# Design review: a nanobody against UPF0102 protein DRR11_12605

The binder covers a mostly helical face of the target. A greasy strip of valine, alanine, leucine and phenylalanine runs through it, with arginines, lysines and a histidine around it. Binding here asks for both shape-filling nonpolar groups and well-placed acidic or hydrogen-bonding ones.

The target is UPF0102 protein DRR11_12605 from Gammaproteobacteria. All structures and binding effects below are computed; they are plausible, but nobody has measured them.

Target sequence: MAGNATRQLARRRGHKAELEALKYLKANGLTPVARNFRCRFGEVDHIMCDGNCLVFVEVRYRASSRFVSAAASVDRHKQRKLVQTAASFLSQHAEYRNHNVRFDVLAFDKAPDRQCELQWIKDAFRP

The binder is a nanobody, numbered sequentially along its chain.

Starting design: QVQLVESGGGLVQTGGSLRLSCAASGRTSSLVSMGWFRQAPGKEREFVSSIVLLFDFEFYANSVKGRFTISRDNAKNTVYLQMNSLKAEDTAVYYCAAEDYNSGGDDGDDDYTYWGQGTQVTVSS

The predicted pose of the binder on its target:
Amino acid sequence: MAGNATRQLARRRGHKAELEALKYLKANGLTPVARNFRCRFGEVDHIMCDGNCLVFVEVRYRASSRFVSAAASVDRHKQRKLVQTAASFLSQHAEYRNHNVRFDVLAFDKAPDRQCELQWIKDAFRP
Amino acid sequence: QVQLVESGGGLVQTGGSLRLSCAASGRTSSLVSMGWFRQAPGKEREFVSSIVLLFDFEFYANSVKGRFTISRDNAKNTVYLQMNSLKAEDTAVYYCAAEDYNSGGDDGDDDYTYWGQGTQVTVSS
Repeated sequence: MAGNATRQLARRRGHKAELEALKYLKANGLTPVARNFRCRFGEVDHIMCDGNCLVFVEVRYRASSRFVSAAASVDRHKQRKLVQTAASFLSQHAEYRNHNVRFDVLAFDKAPDRQCELQWIKDAFRP
Repeated sequence: QVQLVESGGGLVQTGGSLRLSCAASGRTSSLVSMGWFRQAPGKEREFVSSIVLLFDFEFYANSVKGRFTISRDNAKNTVYLQMNSLKAEDTAVYYCAAEDYNSGGDDGDDDYTYWGQGTQVTVSS
């Protein structure tokens, strides 16, 4: 099992991944709406606007992609909680009621001895 | 505040089909999700399927994916579970459940706020 220092480093890398995701999304033309929105159902890392689309972004970071990629790690339970969190956000923000809604994953996978690989999976929760 | 009434259960042969219905009444505008759970004798209640009402986002347990379909009729506040290719292991009491925007368990809790009385589904060979 990883020690406390290793767990703290993983948390810092996750936080850095969220910040890098924000930079990447802005560079690709999305405008920020909210960060770390939380409600009783859960939390979403970034809420962005892409034209008339409100985009709910889950940021995933894996120190190793040897077993499961960061994109594949958003399981059904987590997906459901994110969709419910988005519904809660819209119930509180009528100004977005006519926006289309999309759920994206921004995945940072680190291969051994390699740079972090970035994958932006648009509309990631639809089968 | 919200009442859920299930119907459509019964006895069916392996490979057959049933359609369950769940009618919601009361303050249905407060609901974020509706769904189905099931409990076989001696087992814990398990998730089957749910739908997030605002987006019509559907979720399925792996054991039923491809065989069961959740749907709803907005005009009637009714959610359906179409169960096809039924197997003996699908035998259970099926419960309709609903989550409220403002109530439920602790933060991050998956417990649904409202529950129906259940309807028996029995699959025989």

In the starting model, binder CDR2 residues Val52, Leu54, Phe55, Phe57 and Phe59 cover the greasy strip around target Val83, Ala87 and Leu90. In CDR3, Glu99 and Asp110 pair with target bases, Tyr101 lies against the helix, and several backbone groups hydrogen-bond to target Arg40. This is the first working design.

## Candidate 1: D110Y

The swap D110Y, in CDR3, is predicted to be strongly deleterious, so the working design stays. Asp110 hydrogen-bonds to target His77 and forms salt bridges with target Arg80 and Lys81. With Tyr110 the model finds no dependable placement. The likely reason is charge: tyrosine is neutral and cannot replace an acid among these bases.

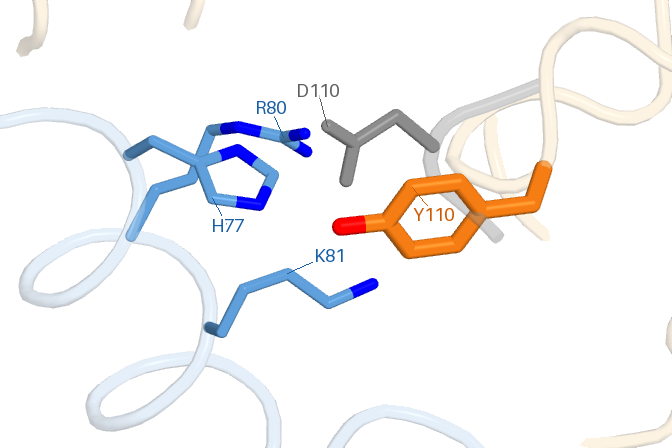
Binder Asp110 (gray) and its replacement Tyr110 (orange), laid onto the earlier pose near target His77, Arg80 and Lys81 (blue). Only one of the repeated predictions is pictured each time, with dashes for its possible hydrogen bonds; the description keeps to bonds found in a majority of the models.

## Candidate 2: Y101H, G104A, T113S

These three CDR3 swaps together are predicted to weaken binding, and the working design is kept. Tyr101 packs against target Ala87, Ser88 and Ser91, and its backbone hydrogen-bonds to Arg40; His101 keeps only Ser88. Position 104 stays at the edge of Arg40, and position 113 has no lasting contact either way. Asp110 also loses its salt bridges. The smaller, more polar histidine probably covers the helix less well, but the three swaps are not separated.

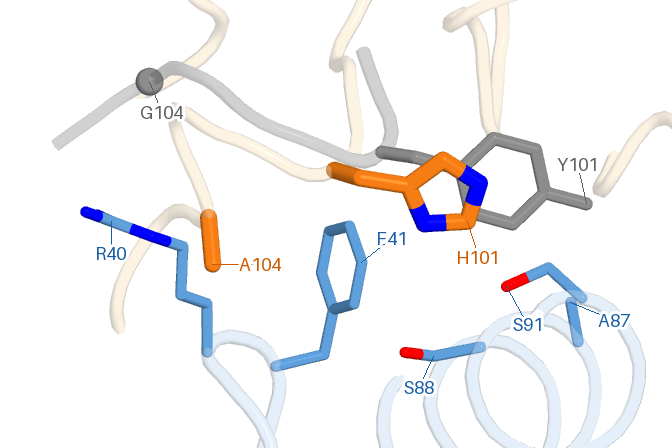
Y101H and G104A, with target Arg40, Phe41, Ala87, Ser88 and Ser91.

## Candidate 3: E99V, D106W, D107Y

Together, these CDR3 swaps are expected to reduce affinity severely; the working design is unchanged. Glu99 has a salt bridge with target Arg80 and a hydrogen bond to Gln84. Asp106 has no lasting contact, and Asp107 only grazes Arg40. The new loop has no trustworthy pose. Three acids are lost beside a basic surface, which may hurt, but the contacts cannot say which swap matters most.

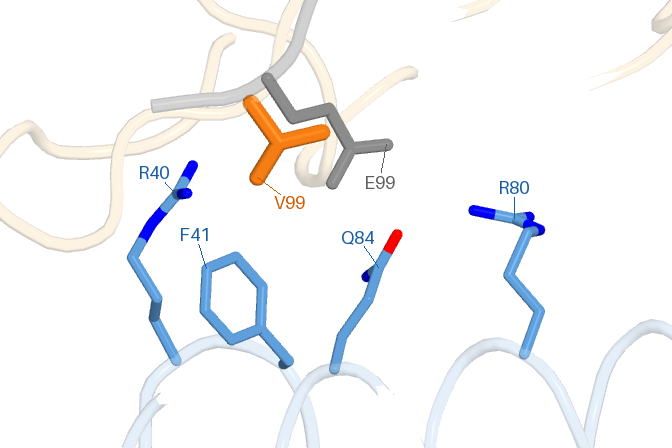
E99V, with target Arg40, Phe41, Arg80 and Gln84.

## Candidate 4: E58P

In CDR2, E58P is predicted to be neutral, and the working design is not replaced. Glu58 has no lasting target contact, whereas Pro58 packs against target Pro127, as Phe57 now does too. Against that, Asp110 loses its salt bridges and Asp109 its backbone hydrogen bond to Lys81. These gains and losses may roughly cancel.

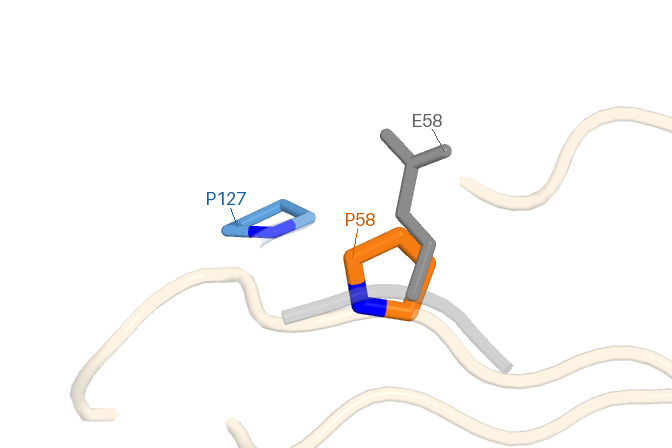
E58P, with target Pro127.

## Candidate 5: D100A, S103G

This CDR3 pair is predicted to bind better, and both swaps enter the working design. Residues 100 and 103 each hydrogen-bond to target Arg40 through their backbones, before and after. That explains why the smaller side chains can be accommodated, but not why binding should improve. The credit belongs to the pair.

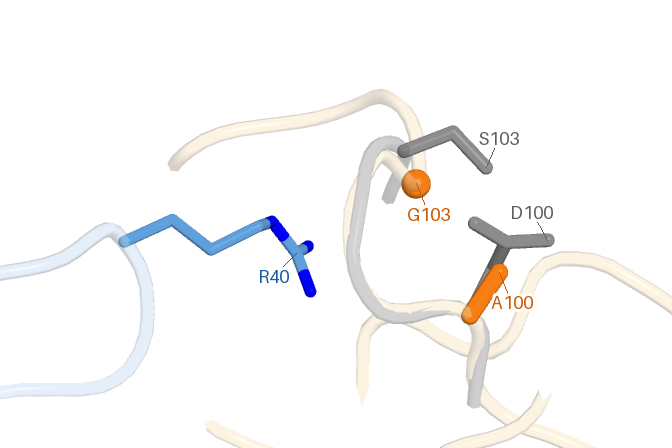
D100A and S103G, with target Arg40.

## Candidate 6: F57W, N102E

F57W in CDR2 with N102E in CDR3 is predicted to be highly damaging, leaving the working design as it was. Phe57 packs against target Val83, Phe125 and Arg126, while Asn102 only brushes Arg40. Neither new residue can be placed with confidence. Tryptophan's extra bulk may not fit where phenylalanine does, though N102E could share the blame.

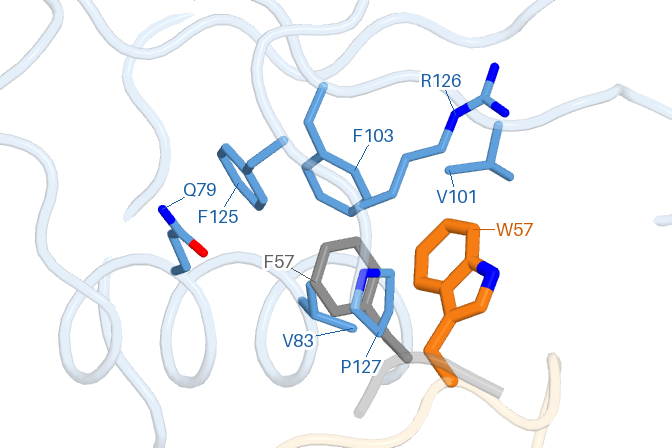
F57W, with target Gln79, Val83, Val101, Phe103, Phe125, Arg126 and Pro127.

## Candidate 7: V52H, F55R

Both swaps are in CDR2, and together they are predicted to weaken binding drastically. The working design stands. Val52 packs on target Val83; Phe55 reaches Val83, Ala86, Ala87, Leu90 and Val101. The model offers no reliable pose for the replacements. Putting a charged arginine and a polar histidine against this greasy strip is the probable fault.

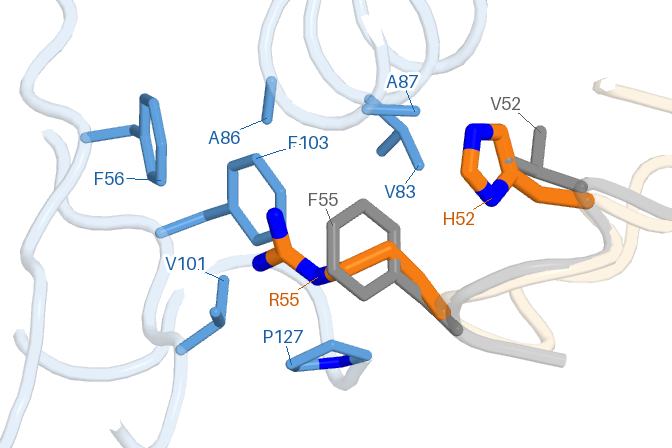
V52H and F55R laid onto the earlier pose, with target Phe56, Val83, Ala86, Ala87, Val101, Phe103 and Pro127.

## Candidate 8: F59Y, A100D, Y112Q

F59Y in CDR2, combined with A100D and Y112Q in CDR3, is predicted to bind far worse, and none of the three is carried forward. Phe59 packs on target Gln79, Arg80 and Val83; Ala100 offers its backbone to Arg40; Tyr112 sits at the margin of Arg80. The replacements have no clear pose. Y112Q removes an aromatic ring and F59Y adds a polar group, but the contacts do not single out a cause.

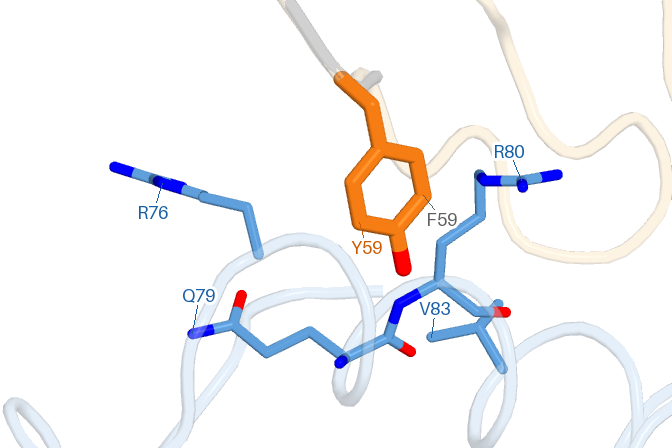
F59Y laid onto the earlier pose, with target Arg76, Gln79, Arg80 and Val83.

## Candidate 9: F57I, G104D

For F57I in CDR2 plus G104D in CDR3, the prediction is a large loss of affinity, and the working design remains. Phe57 again starts from target Val83, Phe125 and Arg126, with Gly104 just touching Arg40. No convincing placement emerges for either new residue. Isoleucine is nonpolar but lacks the flat aromatic ring, which may matter beside Phe125; G104D clouds the reading.

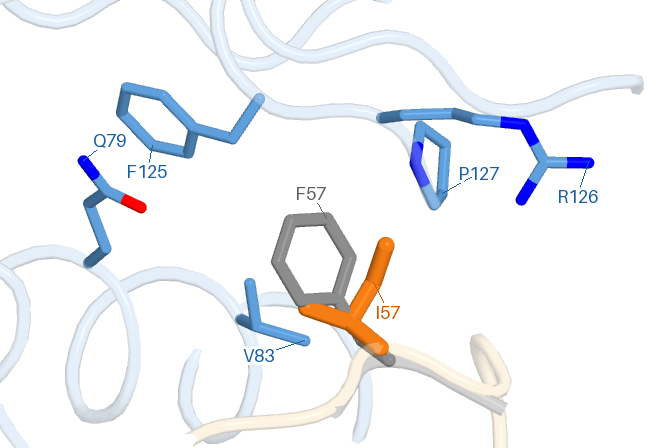
F57I laid onto the earlier pose, with target Gln79, Val83, Phe125, Arg126 and Pro127.

## Candidate 10: F55W, Y101E

F55W in CDR2 and Y101E in CDR3 are jointly predicted to be severely deleterious; the working design holds. Phe55 covers target Val83, Ala86, Ala87, Leu90 and Val101, and Tyr101 packs on Ala87, Ser88 and Ser91. The modelled pose is too uncertain to show what replaces those contacts. A bulkier ring at 55 and a charged chain in place of an aromatic one at 101 are both plausible problems.

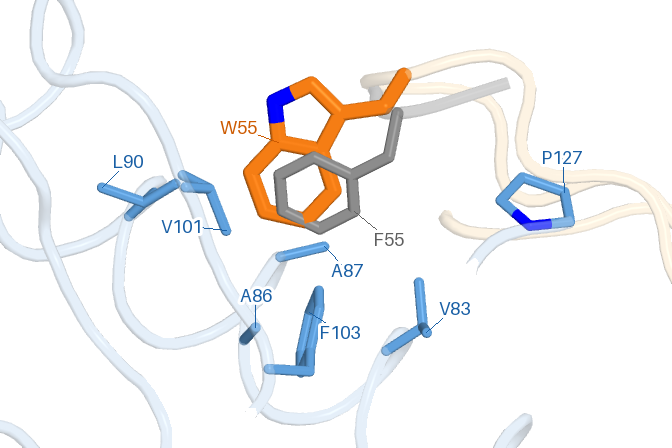
F55W, with target Val83, Ala86, Ala87, Leu90, Val101, Phe103 and Pro127.

## Candidate 11: L54M, F57L, D111Y

L54M and F57L in CDR2, with D111Y in CDR3, are predicted to reduce binding greatly, so the working design is retained. Leu54 packs on target Ala87 and Leu90, Phe57 on Val83, Phe125 and Arg126, and Asp111 is marginal to Arg40. The new contacts cannot be read reliably. Loss of the aromatic ring at 57 is one possible reason, not an isolated one.

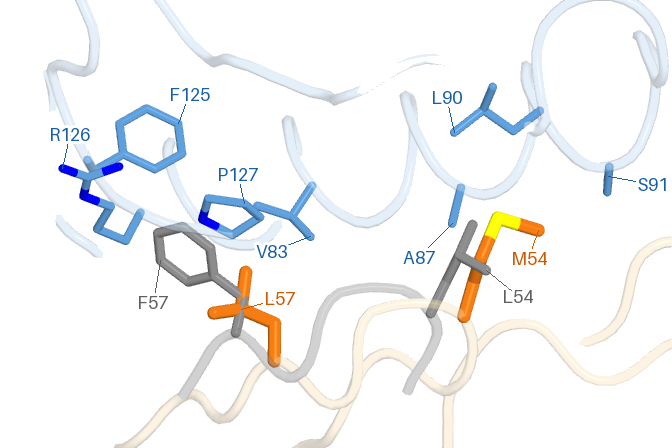
L54M and F57L, with target Val83, Ala87, Leu90, Ser91, Phe125, Arg126 and Pro127.

## Candidate 12: A100S, G104L, Y112R

This CDR3 trio is predicted to be very damaging, and the working design is untouched. Ala100 makes its backbone hydrogen bond to target Arg40, Gly104 lies at that residue's edge, and Tyr112 is loosely near Arg80. The model cannot settle the altered loop. Y112R brings a positive charge towards a positively charged residue, a likely but unisolated penalty.

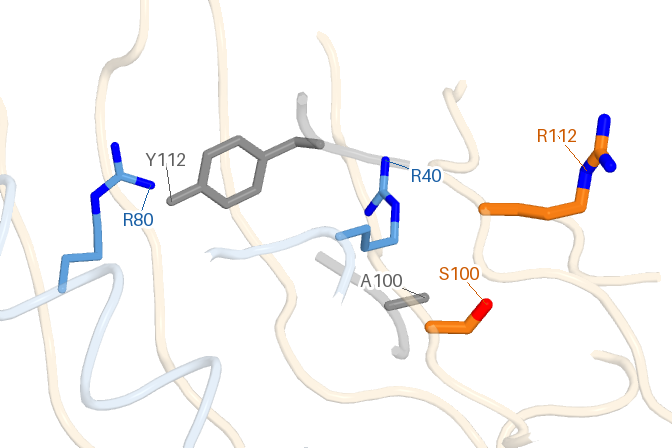
A100S and Y112R, with target Arg40 and Arg80.

## Candidate 13: F55L

The single CDR2 swap F55L is predicted to strengthen binding, and it joins the working design. Leu55 keeps every packing partner of Phe55: target Val83, Ala86, Ala87, Leu90 and Val101. Elsewhere, binder Phe47 gains packing on Arg76, and binder Lys65 no longer crowds that like-charged residue. Leucine seems to suit this greasy strip with less bulk.

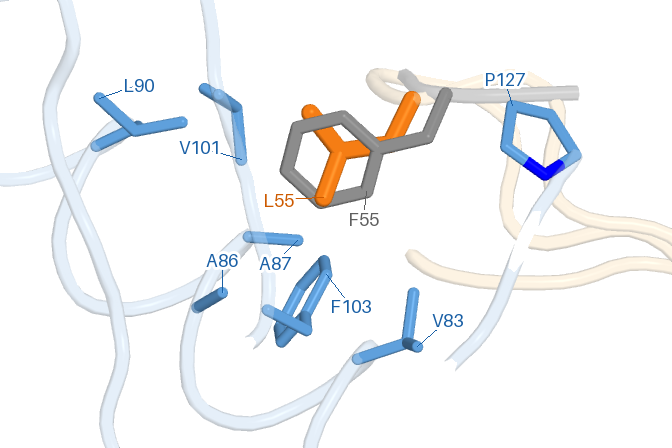
F55L, with target Val83, Ala86, Ala87, Leu90, Val101, Phe103 and Pro127.

## Candidate 14: L54V, L55I, Y101L

L54V and L55I in CDR2, with Y101L in CDR3, are predicted to weaken binding sharply; the working design does not change. Val54 loses target Leu90, Ile55 retains only Val83, and Leu101 keeps Ser88 but loses Ala87, Ser91 and the backbone hydrogen bond to Arg40. All three replacements are nonpolar, so the shortfall looks like one of shape and coverage, shared among them.

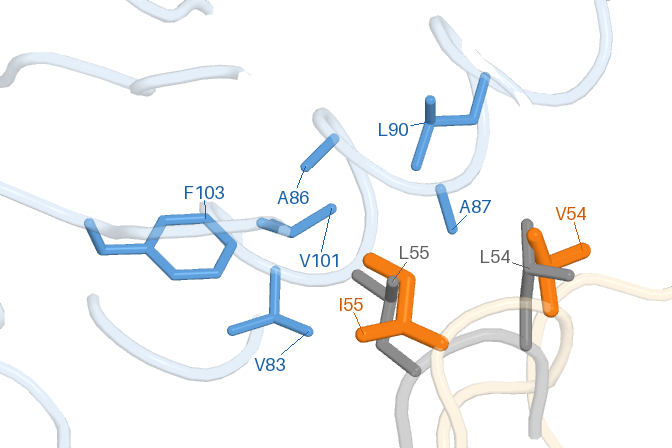
L54V and L55I, with target Val83, Ala86, Ala87, Leu90, Val101 and Phe103.

## Candidate 15: V32N, E99I, Y101F

V32N in CDR1, with E99I and Y101F in CDR3, is predicted to be advantageous, and all three swaps are adopted. Asn32 still packs on target Phe41 and Gln84, and its side chain adds a hydrogen bond to the backbone of Gln84. Ile99 keeps Phe41 but gives up Glu99's salt bridge with Arg80 and hydrogen bond to Gln84. Phe101 preserves the packing on Ala87, Ser88 and Ser91 while losing the backbone hydrogen bond to Arg40. The new bond from Asn32 may help offset these losses; the swaps' separate effects are unknown.

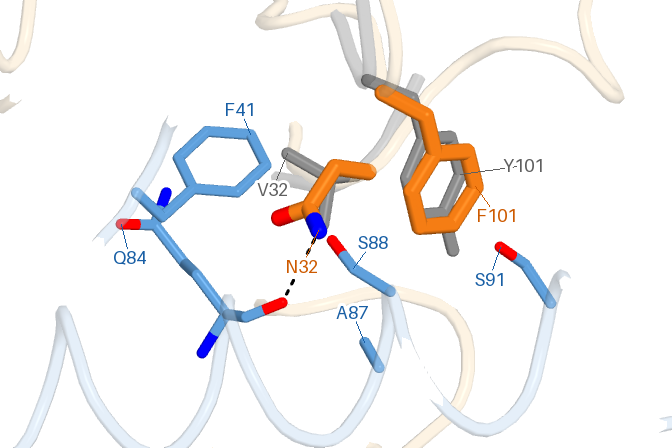
V32N and Y101F, with target Phe41, Gln84, Ala87, Ser88 and Ser91.

## Candidate 16: I99V, F101Y

Both in CDR3, I99V and F101Y are together predicted to be tolerated with no real change, so the working design stays in place. Val99 still packs on target Phe41, and Tyr101 still covers Ala87, Ser88 and Ser91; only Leu54's contact with Ser91 disappears. These close relatives probably do the same job.

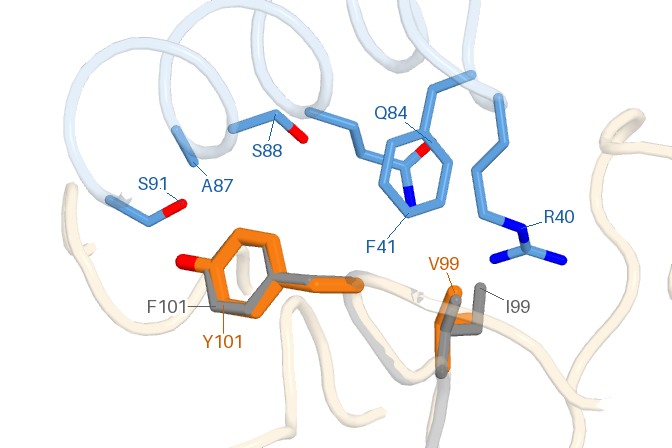
I99V and F101Y, with target Arg40, Phe41, Gln84, Ala87, Ser88 and Ser91.

## The best design and what this target wants

The best design is the one reached at candidate 15, which carries V32N, F55L, D100A, E99I, Y101F and S103G. It is predicted to bind much better than the starting design.

Final design: QVQLVESGGGLVQTGGSLRLSCAASGRTSSLNSMGWFRQAPGKEREFVSSIVLLLDFEFYANSVKGRFTISRDNAKNTVYLQMNSLKAEDTAVYYCAAIAFNGGGDDGDDDYTYWGQGTQVTVSS

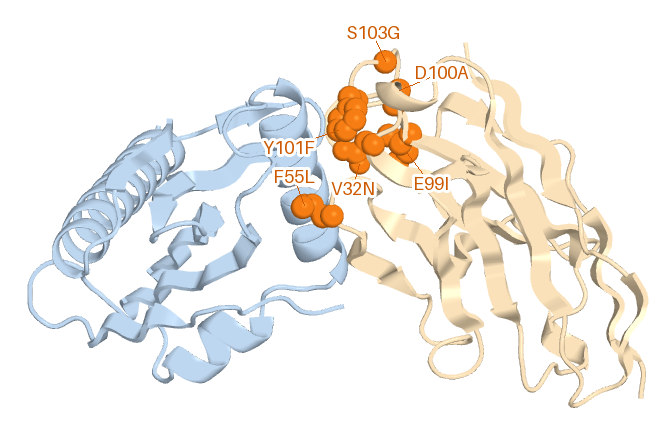
The whole final complex, with the target in pale blue, the binder in pale orange and the side chains that differ from the start as orange spheres.

The predictions favor a nonpolar CDR2 surface against the target's greasy strip. Position 55 wants leucine, the one clear single-swap gain; arginine, tryptophan and isoleucine all appear in losing combinations. Keep Leu54 and Phe57: every replacement tried there belongs to a much weaker candidate, though never alone. Val52 and Phe59 also merit caution, each having been changed only once, in company.

At 101, a phenylalanine or tyrosine covers the helix near target Ala87 and Ser91; histidine, glutamate and leucine all came with losses. Position 99 can be isoleucine or valine beside target Phe41 in the final setting, so its original acid is not essential there. Asparagine at 32 offers a useful hydrogen bond to target Gln84, although its own effect is unproven.

Keep an acid at 110, facing target Arg80 and Lys81, since tyrosine alone is predicted to be very costly. Near target Arg40, small residues at 100 and 103 accompany a gain, and backbone contacts do much of the work. Avoid charge or polarity against the greasy strip, added positive charge near the target's bases, and bundled changes to the CDR3 loop that hide which swap matters.